Nanobody variants against a nematode RGS domain-containing protein

The chemical problem at this site is how to cover a mostly helical surface where nonpolar side chains lie among charged ones. Burying nonpolar surface is generally favorable, but taking water away from a charge is costly unless a partner replaces it. The target is an RGS domain-containing protein from Nematoda, and the sequence may cover just one domain.

Target sequence: MAIICCCPSRTTTHEKPKKVTFELVLKWGVSFEELLNHETGRRAFTAFLKSEYSDENILFWIACEEIKRERNSEKVEEKARIIYEDFVSILSSKEVSLDATVREKINENMKSPTSETFNIAQKQIYTLMQRDSYPRFIVSPIYRELRDSFGVIEEVVNM

Starting nanobody: DVQLVESGGGLVQPGGSLRLSCAASGRTDILSVMGWFRQAPGKEREFIGAIIIVIEYPYYALSEKGRFTISRDNSKNTLYLQMNSLRPEDTAVYYCAAPPAGESPKGTFQYWGQGTLVTVSS

Predicted starting complex, target first:
């Protein structure tokens, strides 16, 4: 199902993501995990959140995925500082909503950040999106148009 | 209602390239998919591919071997078909098409252009 962690598509091969089919788009309507585990699914969900002027959660989640794949310790520290300033700092215009205990743990870990510094926060934000934004996405015009468009294509292809 | 007008067809030598355009006008706000089809003399109409407009995703028929590229210019409501490495068997009338907005899987491509002829010949 998910090929995110071990998939060569996250390497320098730059192969196109798995081909989008009507069946895959239907899975995005019933599984938030399936939606976020596909590049095209992330693009559709991000477009939806931009239309609601509230894309900070998905941008944070994506940045956390990217730092997990960083192997250079100097770049990990730099990316962690950027993530903190962009999404965790109370001064940020794109601050994500975190529990006080989660925020406090991040603050302590910023002395020596790692690619895992934001993992707990990322899970919290994933759950928030799944509970709040995702139900609105699956009834949105964006998802409906996506589903209907691939439905038309499926009809033509199977003729 | 929507009007679709293809252009860019003509005579081209084997191995050549050609870019077709499809200008959409009228109620273009209802377009969710735009597609390319072709019909060679004596043959059934063949689906080439389409673009899903909301995410700008090009979809190609399984028979497509990577010689054709579909793209769209949102500012001009214009669909493109870039055809490379053309062969005599690509000779056909090429059609631009779109389904009505809001049509679910049973919807068909309802809006069609008049077609543009592509002839690939020495």
């Amino acid at each position: 199902m998910a090929i995110i962690c071990c998939c060569p598509s996250r390497t320098t091969t730059h192969e196109k993501p798995k081909k989008v089919t009507f069946e895959l788009v239907l899975k995005w309507g019933v599984s938030f995990e399936e939606l976020l585990n596909h590049e095209t699914g992330r693009r559709a969900f991000t477009a939806f959140l931009k239309s609601e002027y509230s894309d900070e959660n998905i941008l944070f989640w994506i940045a956390c995925e990217e730092i997990k794949r960083e192997r250079n310790s100097e770049k990990v520290e730099e990316k962690a500082r950027i993530i903190y300033e962009d999404f965790v700092s109370i001064l940020s215009s794109k601050e994500v909503s975190l529990d006080a205990t989660v925020r406090e743990k991040i603050n302590e870990n910023m002395k020596s950040p790692t690619s895992e510094t934001f993992n707990i926060a990322q899970k919290q934000i994933y759950t928030l999106m799944q509970r709040d934004s995702y139900p609105r996405f699956i009834v949105s015009p964006i998802y409906r148009e996506l589903r209907d468009s691939f439905g038309v294509i499926e009809e033509v292809v199977n003729m | 209602d929507v009007q679709l007008v293809e252009s860019g067809g003509g005579l081209v030598q084997p191995g050549g390239s050609l870019r077709l355009s499809c200008a959409a006008s009228g109620r273009t706000d209802i377009l969710s998919v735009m597609g390319w089809f072709r019909q060679a003399p004596g043959k059934e109409r063949e689906f080439i591919g389409a673009i899903i407009i909301v995410i700008e995703y090009p979809y190609y028929a399984l028979s497509e071997k990577g010689r054709f590229t579909i793209s769209r210019d949102n500012s001009k409501n214009t669909l493109y078909l870039q055809m490379n490495s053309l062969r005599p068997e690509d000779t056909a009338v090429y059609y631009c098409a779109a389904p009505p907005a809001g049509e679910s899987p049973k919807g068909t491509f309802q809006y069609w252009g008049q077609g543009t002829l592509v002839t690939v010949s020495s």

Numbering runs sequentially along each chain, without an antibody scheme, and every substitution is in the binder. All structures and outcomes here are computed predictions that no experiment has checked.

The first candidate has threonine in place of Val33 in CDR1 and aspartate in place of Tyr59 in CDR2, and it comes out behind the starting design in the prediction. Thr33 hydrogen-bonds to target Ser149, which valine simply rests against. Asp59 forms a salt bridge with target Lys19 and keeps the tyrosine's contact with Ile153, but loses Val157. The polar gains may not repay the lost nonpolar cover, though neither substitution is isolated.

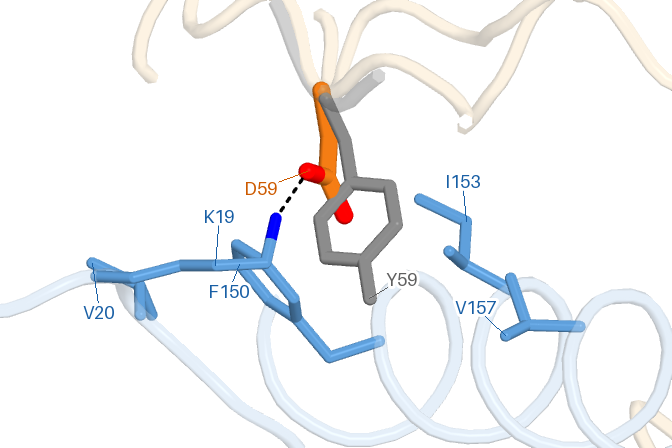
Aspartate in place of Tyr59 near target Lys19, Ile153 and Val157, with the old side chain gray, the new one orange and target residues blue. The close-ups each come from a single predicted structure, whose polar contacts are dashed; the description keeps to bonds found in a majority of the models.

With glycine in place of Val33 and valine in place of Ile52 in CDR2, the nanobody is far inferior to the start by the score. Both original residues touch target Ser149, and Ile52 also reaches Phe150 and Ile153. The candidate has no reliable modelled pose, so the loss cannot be assigned to either change.

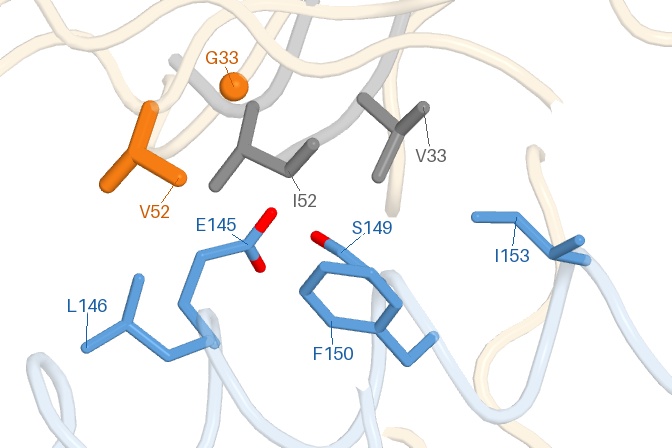
Glycine in place of Val33 and valine in place of Ile52, near target Ser149, Phe150 and Ile153.

Tryptophan in place of Tyr57 and arginine in place of Tyr59, both in CDR2, are predicted to diminish binding sharply. Tyr57 normally hydrogen-bonds to the backbone of target Val20 and lies against Val20 and Phe150, while Tyr59 covers target Lys19, Ile153 and Val157. Disturbing both may remove too much support, but the new contacts are too uncertain to describe.

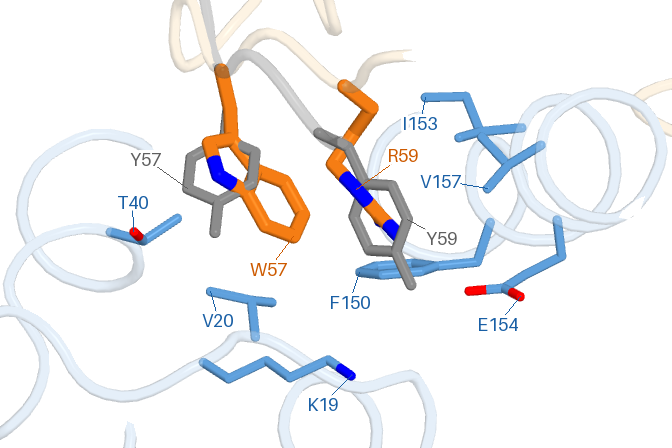
Tryptophan in place of Tyr57 and arginine in place of Tyr59, near target Lys19, Val20 and Phe150.

Tryptophan in place of Val33, on its own, is expected to hurt. The ring extends beyond target Ser149 to Val152 and Ile153, and contacts with target Thr40 and Val157 appear elsewhere. However, binder Pro99 and Phe109 lose target Val152, and binder Val54 loses target Ile142, suggesting that the large ring displaces other parts of the interface. The start remains the running best.

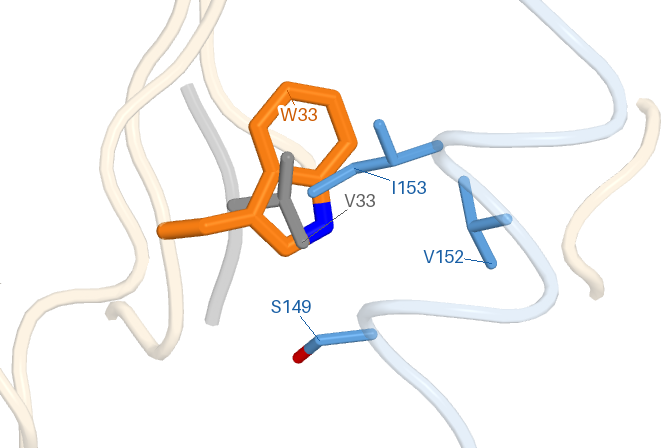
Tryptophan in place of Val33, with target Ser149, Val152 and Ile153.

Aspartate in place of Glu56 in CDR2 comes out ahead in the prediction. Glutamate has no consistent target partner, and aspartate only grazes target Arg43. The shorter side chain may position its negative charge better near the arginine, though so faint a contact explains little. Asp56 is carried forward in the new running best.

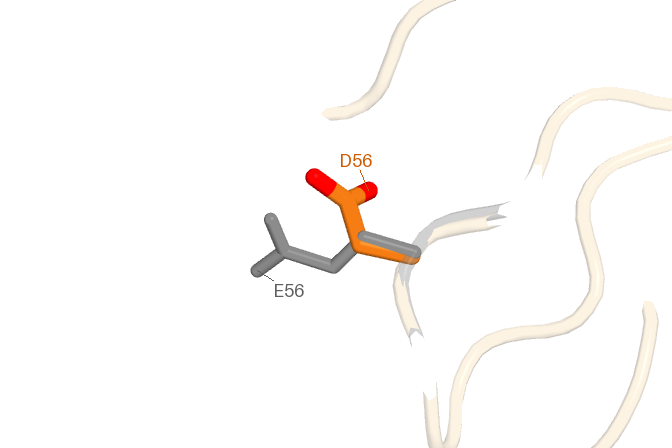
Aspartate in place of Glu56, with no target residue close enough to be drawn.

In CDR1, alanine in place of Ser32 is predicted to destabilize the complex. Serine brushes target Ser149, whereas alanine sits against target Glu145. Binder Ala50 gains target Ile153, but binder Tyr57 loses target Thr40, and framework Tyr60 loses its backbone hydrogen bond to target Lys19. These indirect losses may outweigh the gains.

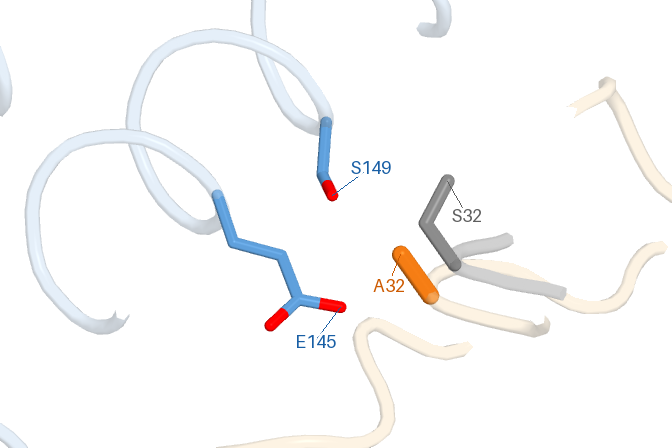
Alanine in place of Ser32, with target Glu145 and Ser149.

Tyrosine in place of Gly107 in CDR3 falls far behind the running best in the prediction. Glycine makes only marginal contact with target Val152 and Glu155. The candidate cannot be placed on the target with confidence, and the contacts leave the cause unexplained.

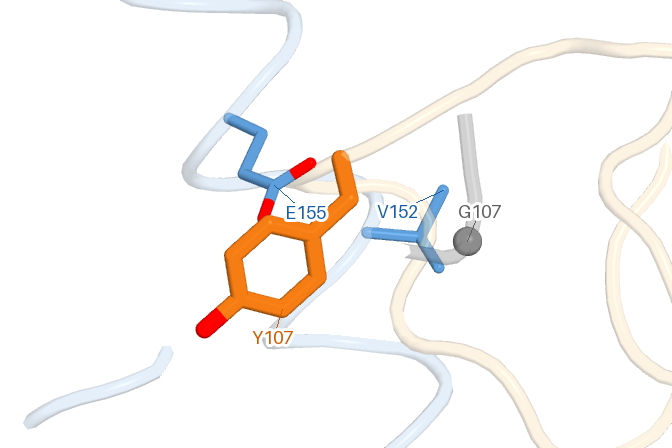
Tyrosine in place of Gly107, laid onto the earlier design's pose beside target Val152 and Glu155.

A candidate combining glycine in place of Ser104 with methionine in place of Gly107, both in CDR3, is inferior by the score. Methionine meets target Val152 more fully than glycine does, while position 104 gives up its light contact with target Asp148 and Glu155. The new glycine might loosen the loop, but the two effects cannot be separated.

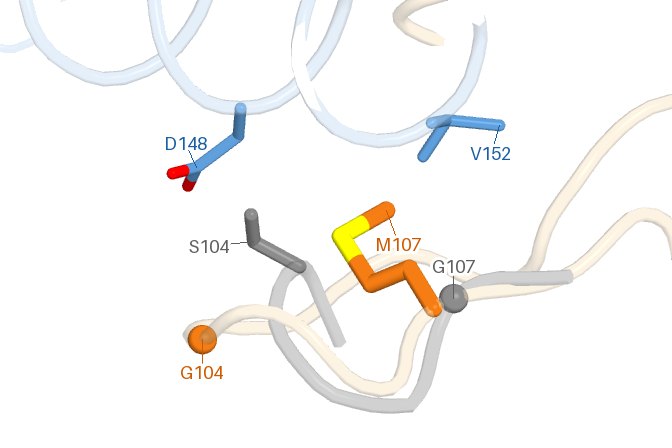
Glycine in place of Ser104 and methionine in place of Gly107, near target Asp148 and Val152.

Glycine in place of Ser32, together with lysine in place of Pro99 in CDR3, is expected to hurt badly. In the running best, the serine skims target Ser149 and the proline rests on target Val152. No dependable pose emerges for the candidate. Added loop flexibility and a charge beside nonpolar surface are both plausible causes.

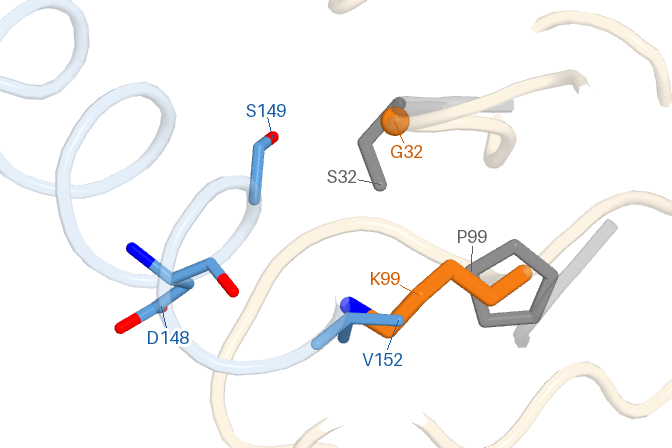
Glycine in place of Ser32 and lysine in place of Pro99, laid onto the earlier design's pose near target Ser149 and Val152.

Tryptophan in place of Gly107 is about level by the score. Where glycine hardly reaches the target, the ring spreads across target Asp148, Gly151, Val152 and Glu155. Binder Ser32 also gains a backbone hydrogen bond to target Ser149, and binder Ala50 meets target Ile153. Shielding acidic groups from water may cancel these gains, and size alone evidently cannot explain the tyrosine result. The running best keeps Gly107.

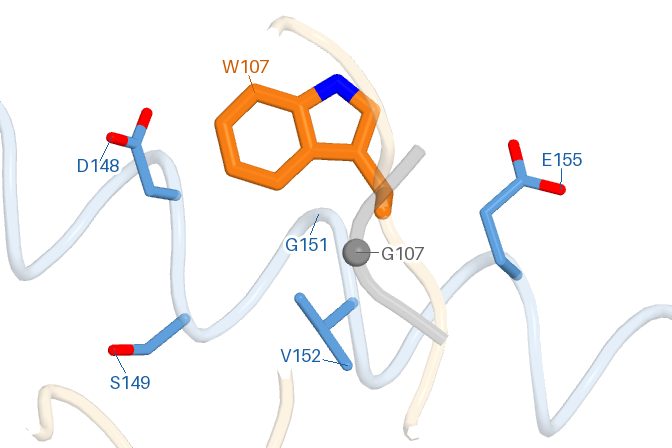
Tryptophan in place of Gly107, with target Asp148, Gly151, Val152 and Glu155.

Histidine in place of Ser104 leaves predicted binding essentially unchanged. Glancing contacts with target Asp148 and Glu155 become equally light ones with Asp148 and Val152, and binder Tyr57 loses target Thr40. Neither side chain seems to contribute much at position 104, and serine stays.

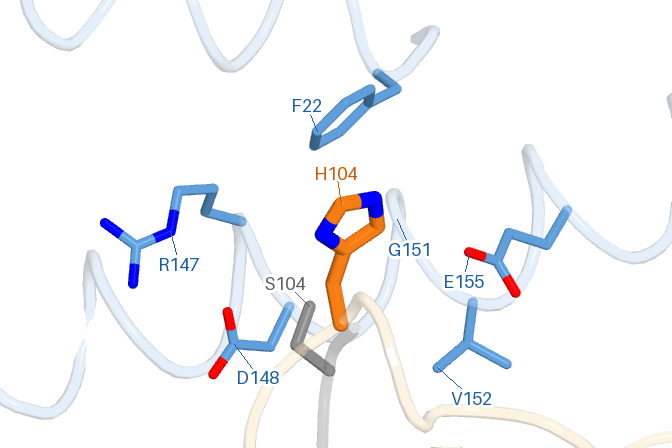
Histidine in place of Ser104, near target Asp148, Val152 and Glu155.

Methionine in place of Phe109 in CDR3 is predicted to destabilize the complex greatly. The phenylalanine lies across target Val152 and Val156, a helical turn apart. A flexible chain may be a poor substitute for that flat, rigid ring, although the candidate yields no trustworthy pose to confirm it.

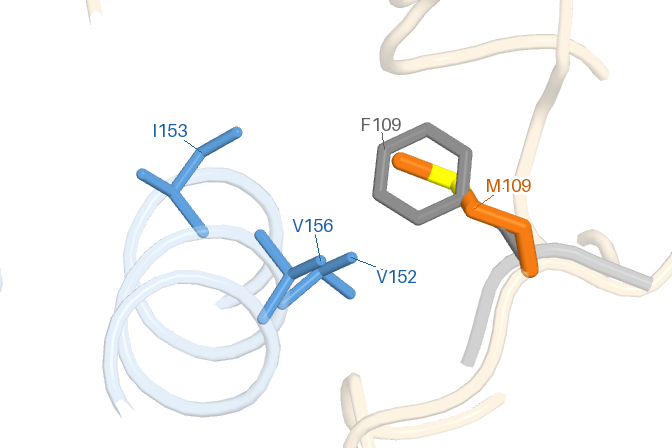
Methionine in place of Phe109, laid onto the earlier design's pose with target Val152, Ile153 and Val156.

Valine in place of Tyr57 is far inferior by the score. Tyrosine touches target Val20, Thr40 and Phe150 and hydrogen-bonds to the Val20 backbone, while the valine candidate's placement is unresolved. Valine may be too short, or its branching next to the backbone may suit this loop poorly.

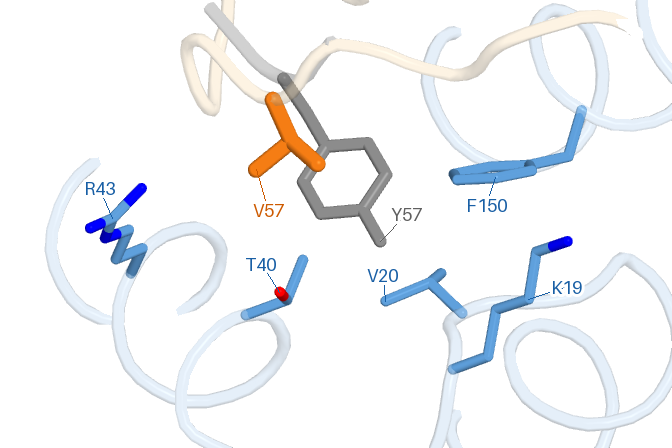
Valine in place of Tyr57, near target Val20, Thr40 and Phe150.

Tyrosine in place of Ser32 with leucine in place of Tyr57 is predicted to boost binding. Where serine only brushes target Ser149, Tyr32 covers target Glu145, Asp148, Ser149 and Val152 and makes a backbone hydrogen bond to Ser149. Binder Val33 and Ala50 also gain target Ile153. Leu57 gives up the old tyrosine's hydrogen bond and merely grazes target Thr40 and Arg43, and binder Tyr60 loses its bond to target Lys19. The contacts suggest that gains around Tyr32 offset losses around Leu57, but neither is tested alone. Both enter the running best.

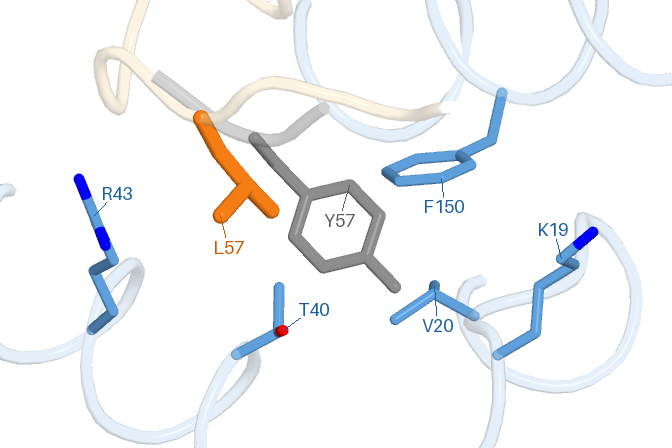
Leucine in place of Tyr57, near target Val20, Thr40, Arg43 and Phe150.

Valine in place of Ile52, now as a single substitution, is superior by the score and is carried forward. The smaller residue keeps target Ser149 and Phe150 and trades Ile153 for Leu146. Binder Val54 gains target Leu146, binder Leu57 reaches target Phe150, and binder Tyr60 recovers its backbone bond to target Lys19, although binder Val33 loses target Ile153. Removing one carbon apparently lets CDR2 settle more closely. This points to Gly33 as the trouble in the earlier pairing, though the surrounding sequence also differs.

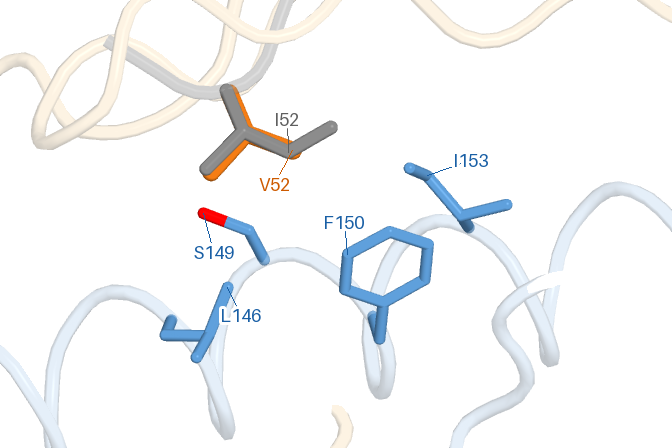
Valine in place of Ile52, with target Leu146, Ser149, Phe150 and Ile153.

That candidate, carrying Tyr32, Val52, Asp56 and Leu57, is the best overall. It comes out far ahead of the start in the prediction, with a confidently modelled interface.

Final nanobody: DVQLVESGGGLVQPGGSLRLSCAASGRTDILYVMGWFRQAPGKEREFIGAIVIVIDLPYYALSEKGRFTISRDNSKNTLYLQMNSLRPEDTAVYYCAAPPAGESPKGTFQYWGQGTLVTVSS

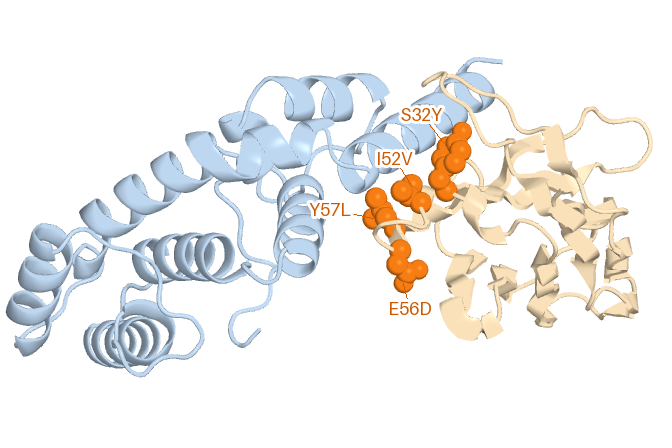
The whole final complex, with the target pale blue, the binder pale orange and side chains that differ from the start as orange spheres.

Against this target, the predictions favor closely fitted nonpolar cover along the helical stretch from Ile142 to Val157. Binder Val52, Val54, Ile55 and Leu57 gather around target Leu146 and Phe150. Aromatic rings take the far end, with binder Tyr59 on target Ile153 and Val157, framework Phe37 and Phe47 on target Val156, and binder Phe109 joining Pro99 on target Val152. In CDR1, the favored arrangement is a compact valine at 33 and a tyrosine at 32, the latter assessed only alongside Leu57.

Polar contacts complete the modelled interface. The short acidic Asp56 is preferred to glutamate, and both it and binder Ile55 make backbone hydrogen bonds to target Arg43. Binder Tyr60 does the same with target Lys19, and binder Lys106, never varied here, forms salt bridges with target Glu154 and Glu155.

The predictions argue against tryptophan at binder position 33, alanine at 32, valine at 57, tyrosine at 107 and methionine at 109. Charges at 59 or 99 also look unfavorable, though they appear only in paired substitutions. Extra contact at 107 brings no predicted gain, so added bulk is best judged by how the whole interface fits around it.